# Minibinder substitutions against a phosphatase-like domain

This site asked a binder to meet charged, polar and greasy groups within one small area. Its loops presented an arginine, an aspartate and exposed backbone, while the neighbouring helices offered methionine, leucine, alanine and a second arginine. The target was the beta-lactamase hydrolase-like protein phosphatase-like domain-containing protein from Pseudomonadota, and the sequence used may be one domain of it.

Target sequence: MSMKKLSDQFYVGPQIEIDDIEDIQISGIKSVICLRPDGEGPDQPAFDTLKTQAATLELAAHYLPIIPGQISEEQIAEFADMVSKSTGPIFAYCRSGMRATALWALHQAQTGQSVDEILAAAKSAGHDLTALIPRLSAAAL

Starting binder, 64 residues: MSEEEQYERGREILYEILEKYGPKNDDIRDQAEFMIYVGENRGLSLKIFQESIKNLQERVRKLQ

Predicted starting complex, target first:
């Protein structure tokens, strides 16, 4: 399973499977955030099934479904709350990790990280956020 | 070439990329879909739109 680092405390990746939960826990992740709405893909595990498996390993699991391109200010605030309450590194996923990276980027811009640093971190994780620059710039003001 | 024609050319490129690479590559699919959606719904400037497309075109050329 693929996990890409955005910071020491935040990782992103594509859709996970039930069998990935143990590896995520062993890697030191303390919270998992599912950003992919249930039913989006044909063979997509339901979030509740993943949450049940995570609970057996004392791994926190949260559901914050994001429709592609539609990240609201409310969702950024909910994400920030999840980040502030996590006891350690977070892994967030969607179909490819793109939505997770975009949401993280918007949050980081609001906390004062420079847009250039955010774009570089995203690019290192395989995600080009050039199209999000206007919104990142607005969030950083 | 007019700005409208440049946007349309960019959209055509993105749909071609989706058709050719999207079914086999979730990263390419999601990047292209993200650019189409953000551009249509956020009033993305032509310059940023074209830059994003160039980046994606380079990425797919490396797959060949």
């Amino acid at each position: 399973m693929s996990m890409k680092k955005l910071s020491d405390q935040f990782y992103v990746g594509p859709q996970i499977e039930i069998d990935d939960i143990e590896d995520i826990q062993i890697s030191g992740i303390k919270s998992v955030i599912c950003l992919r709405p249930d039913g989006e893909g044909p063979d997509q595990p339901a979030f509740d099934t993943l949450k049940t498996q995570a609970a057996t390993l004392e791994l926190a699991a949260h559901y914050l479904p994001i429709i592609p391109g539609q990240i609201s200010e409310e969702q950024i605030a909910e994400f920030a709350d999840m980040v502030s309450k996590s006891t350690g590194p977070i892994f967030a996923y969607c179909r490819s990790g793109m939505r997770a990276t975009a949401l993280w980027a918007l949050h980081q811009a609001q906390t004062g990280q420079s847009v250039d640093e955010i774009l570089a971190a995203a690019k290192s994780a395989g995600h080009d956020l050039t199209a999000l620059i206007p919104r990142l710039s607005a969030a950083a003001l | 070439m007019s700005e409208e024609e440049q946007y349309e050319r960019g959209r055509e490129i993105l749909y071609e990329i989706l058709e050719k690479y999207g079914p086999k590559n979730d990263d390419i699919r999601d990047q292209a879909e993200f650019m189409i959606y953000v551009g249509e719904n956020r009033g993305l400037s032509l310059k940023i739109f074209q830059e994003s497309i160039k980046n994606l075109q380079e990425r797919v050329r490396k797959l060949q």

The binder faced the target mainly with its second and third helices. All structures and binding outcomes here came from a predictive model and were not measured. Each candidate made one substitution in the best design so far and was compared with it.

## S52A

Binder S52, in helix 3, formed a hydrogen bond to the backbone of target A131. The candidate with alanine there was superior by the score, and S52A was carried forward. A52 gave up the hydrogen bond and rested against target T130. A small nonpolar group may have suited this spot better than a hydroxyl, which has to shed water to enter an interface.

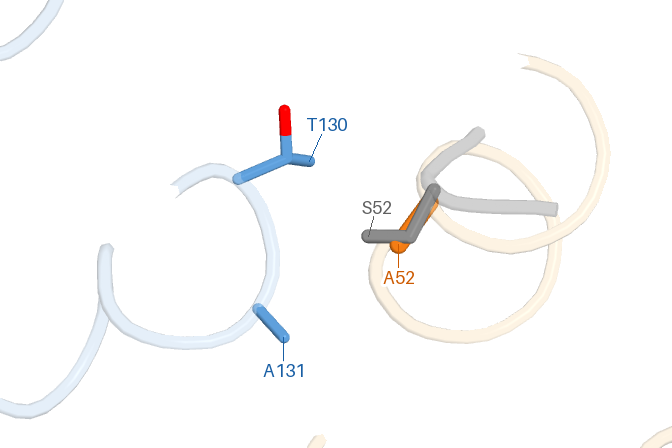
S52A beside target T130 and A131, with the old side chain in gray, the new one in orange and target residues in blue. Dashes in these pictures mark polar contacts in a single prediction; only those that persist from model to model count as bonds in the text.

## R42E

Binder R42, in helix 2, had no lasting contact with the target. Reversing its charge with glutamate gave what was expected to be a stronger binder, and R42E was kept. E42 formed a salt bridge with target R135, and binder N55 gained packing against target D128. The likely benefit was an acid facing the target's arginine in place of another positive charge.

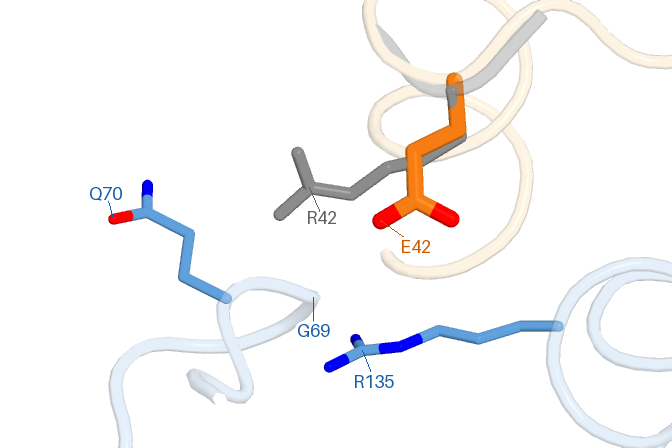
R42E with target G69, Q70 and R135.

## D27A

In helix 2, binder D27 only grazed target S96 and H127. Trimming it to alanine left the score about level, so D27 stayed. A27 still brushed S96, and binder R59 lost its hydrogen bond to the backbone of target G126. Neither that bond nor the carboxylate at position 27 seemed to contribute much.

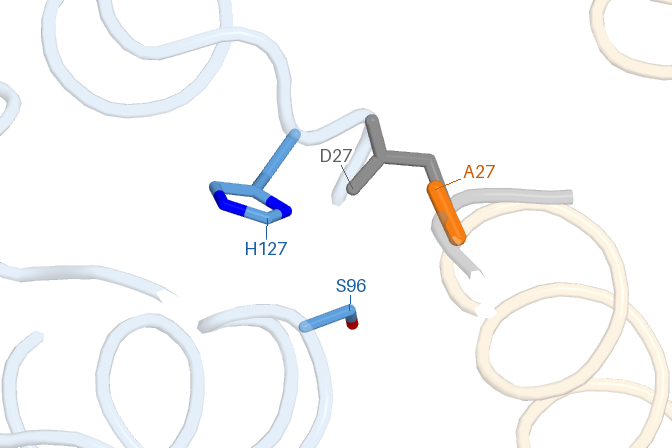
D27A with target S96 and H127.

## E40I

Isoleucine replaced binder E40, a helix 2 residue with no consistent target partner. This candidate was inferior by the score and was set aside. I40 found no partner either, so the contacts did not explain the result. An exposed greasy side chain may simply have suited the binder's own helix less well.

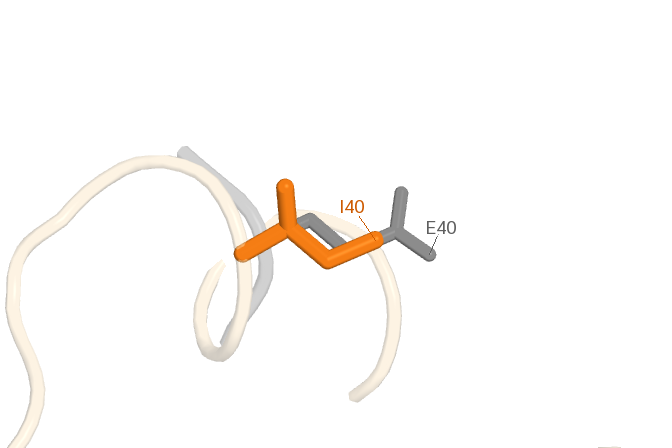
E40I, with no target residue close enough to be drawn.

## E51N

Binder E51, in helix 3, lay against target T130. With asparagine in its place, the design was expected to be a weaker binder, and E51 was retained. N51 scarcely reached T130, which suggested that the shorter side chain had given up useful packing.

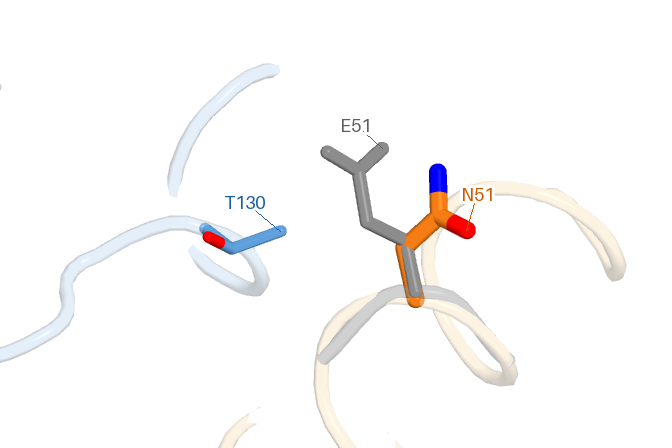
E51N with target T130.

## D26N

Binder D26, in helix 2, leaned on target R95 and was changed to its amide counterpart, asparagine. The score was essentially unchanged, and the substitution was not adopted. N26 kept the contact with R95. Because the two residues have nearly the same shape, the negative charge appeared dispensable here, even beside an arginine.

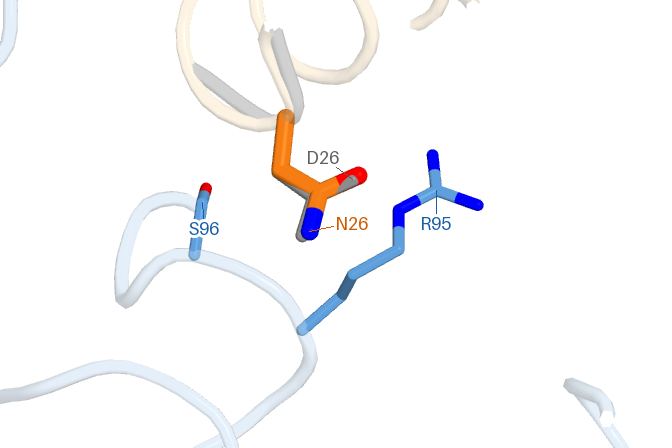
D26N with target R95 and S96.

## E42M

Methionine took the place of binder E42, the salt-bridge partner of target R135. By the score the result was inferior, so glutamate stayed. M42 lay along R135 but could not pair with its charge. Glutamate had now outranked both arginine and methionine, pointing to charge pairing as the value of this position.

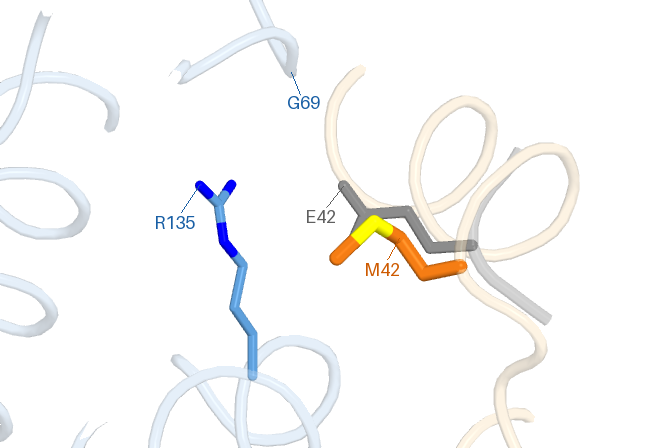
E42M with target G69 and R135.

## D26R

This candidate put arginine at binder position 26, where aspartate had touched target R95. It was expected to be a much weaker binder and was dropped. R26 spread across target P14, R95 and S96. Binder D30 lost its packing with target M98, binder N55 lost its packing with target D128, and binder Y37 shifted from target Q70 to P68. The long side chain probably disturbed how the binder sat, and its positive charge beside R95 may have added to the cost.

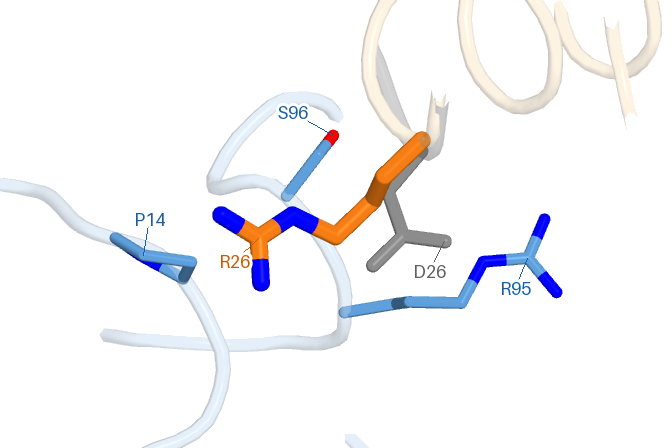
D26R with target P14, R95 and S96.

## Q6K

Binder Q6, in helix 1, made no regular contact with the target. A lysine there scored about the same, and the best design so far stood. K6 did not engage the target either, as would be expected on a helix outside the interface.

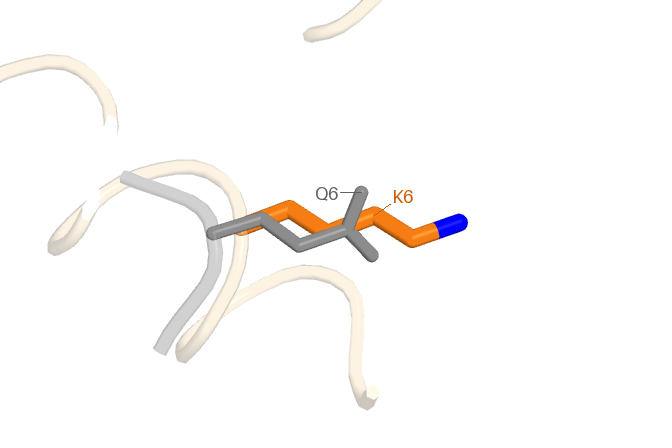
Q6K, with no target residue near enough to be shown.

## R29D

Binder R29, in helix 2, lay against target R95 despite their like charges. Changing it to aspartate made the candidate far inferior by the score, and R29 remained. The variant could not be placed on the target with confidence, so there were no new contacts to interpret. Arginines can stack through their flat guanidinium groups, and such packing may have outweighed the repulsion. Another acid among binder D26, D30 and E33 could also have destabilized the helix.

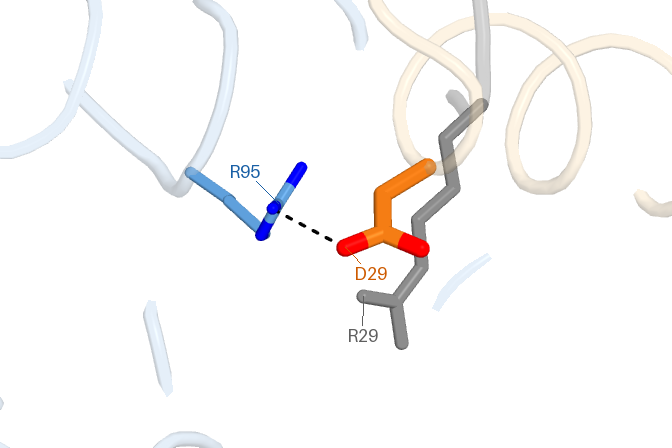
R29D with target R95.

## D26Q

Glutamine was tried in place of binder D26, next to target R95. The expectation was a much weaker binder, and aspartate was kept. Q26 still touched R95, so that contact alone did not account for the drop. Since asparagine was tolerated while glutamine and arginine were not, excess length was a likelier cause than loss of the negative charge.

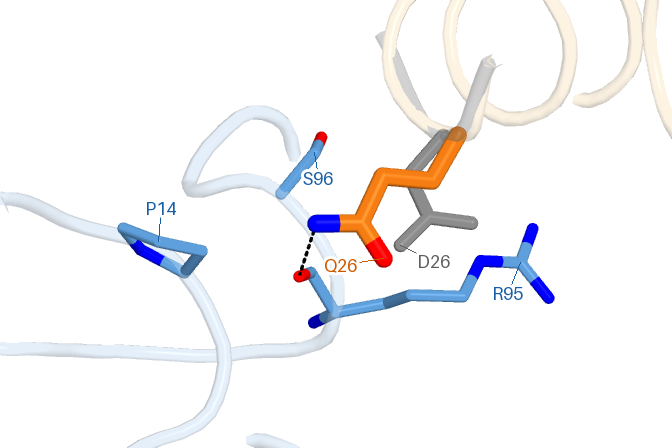
D26Q with target P14, R95 and S96.

## Q31Y

Binder Q31, in helix 2, hydrogen-bonded to the backbone of target D128. The tyrosine candidate was far inferior by the score and went no further. No reliable binding arrangement emerged for it. The hydrogen bond may have been missed, but the rigid ring could simply have been too bulky for the space beside the target loop.

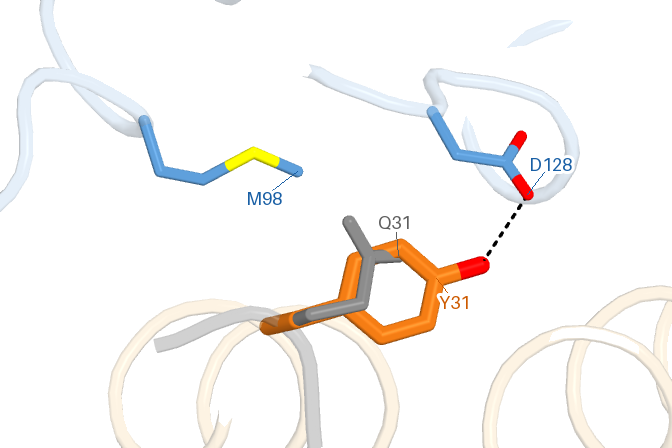
Q31Y with target M98 and D128.

## R59H

Histidine replaced binder R59, which reached from helix 3 to hydrogen-bond with the backbone of target G126. Expected binding was about the same, and R59 was left in place. H59 had no persistent target contact. As with D27A, the bond to G126 disappeared at little cost, suggesting that it was peripheral.

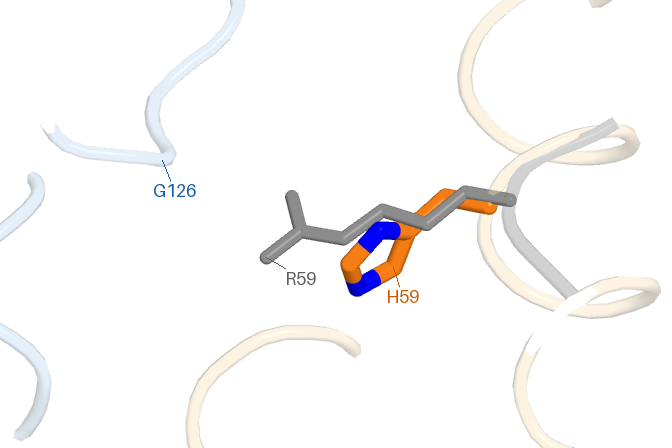
R59H with target G126.

## D26G

Glycine removed the side chain with which binder D26 met target R95. This candidate was expected to be a far weaker binder and was discarded. Its position on the target was uncertain. Glycine offers no side-chain packing and tends to loosen helices, either of which could have mattered. Together, the substitutions here suggested a need for a side chain of about the size and shape of aspartate.

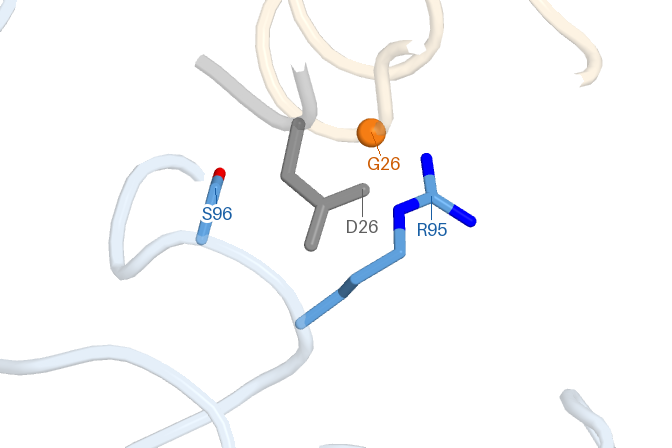
D26G with target R95 and S96.

## E51K

Binder E51, resting on target T130, was switched to the oppositely charged lysine. The candidate was neither superior nor inferior by the score, so glutamate stayed. K51 preserved the packing against T130. Set beside E51N, this implied that reach mattered more than charge at this position.

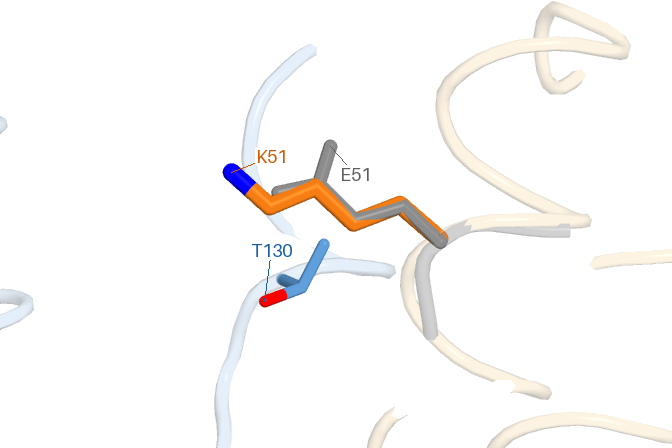
E51K with target T130.

## M35I

Binder M35, in helix 2, made only glancing contact with target A131. Isoleucine there was far superior by the score, and M35I was carried forward. I35 itself still only skimmed A131, but contacts changed around it. Binder F34 gained packing with target A102 and L129, and binder Y37 moved from target Q70 to P68. Binder Q31 lost its hydrogen bond to the target D128 backbone, and binder L44 lost contact with target P134.

The branched side chain may have adjusted the binder's own packing so that F34 settled further into the target's hydrophobic patch. The Q31 bond was apparently expendable, which made bulk the likelier explanation for Q31Y.

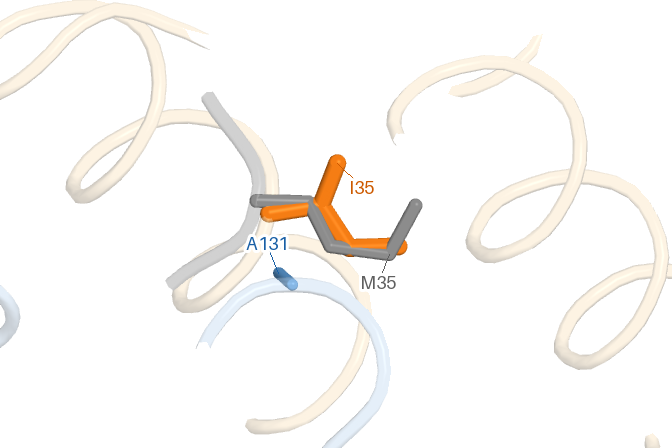
M35I with target A131.

## D30I

Binder D30, in helix 2, lay against target R95, S96 and M98. It formed a salt bridge with R95 and hydrogen bonds to both the backbone and side chain of S96. Replacing it with isoleucine gave what was expected to be a much weaker binder, and D30 was retained. No trustworthy complex was predicted. Isoleucine can make none of those polar bonds, so the substitution probably removed a central anchor.

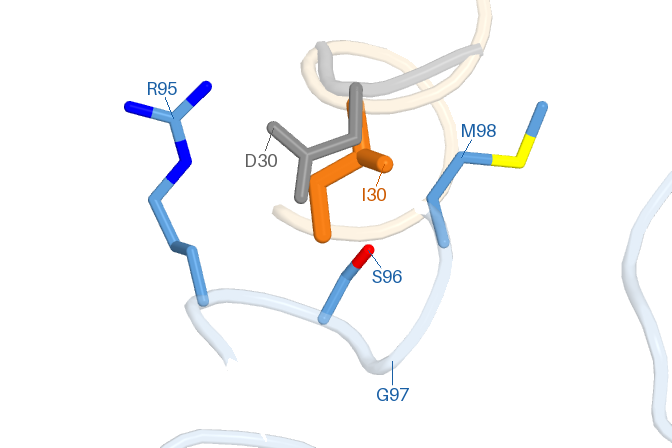
D30I laid onto the earlier design's pose, with target R95, S96, G97 and M98.

## S52A, R42E and M35I together

The best design overall carried S52A, R42E and M35I. It was far superior to the starting design by the score, and its interface was predicted with confidence.

Final sequence: MSEEEQYERGREILYEILEKYGPKNDDIRDQAEFIIYVGENEGLSLKIFQEAIKNLQERVRKLQ

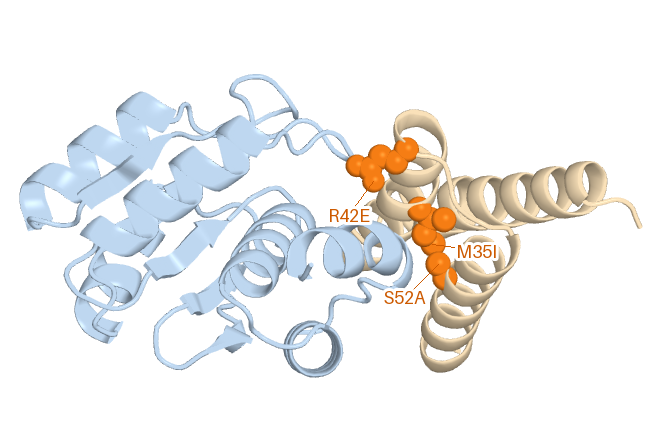
The whole final complex, with the target in pale blue, the binder in pale orange and the side chains changed by S52A, R42E and M35I as orange spheres.

## What the predictions favored

The favored interface held the target's R95 and S96 loop with binder helix 2. Binder D30 supplied a salt bridge and hydrogen bonds, flanked by arginine at 29 and a short polar residue, aspartate or asparagine, at 26. Further along, an acid at binder position 42 paired with target R135. Binder E33 also paired with target R95, and binder F34 covered target M98, A102, L129, A131 and L132, although neither position was varied. Isoleucine at binder position 35 gave the largest predicted gain, apparently by acting through its neighbours.

On helix 3, the predictions favored alanine over serine at 52 and a long side chain of either charge at 51, both against target T130. Binder positions 6, 27 and 59 each tolerated the one substitution tried.

The binder changes to avoid, by these predictions, were isoleucine at 30 or 40, aspartate at 29, a bulky ring at 31, glycine or a longer side chain at 26, loss of the acid at 42, and a shorter side chain at 51.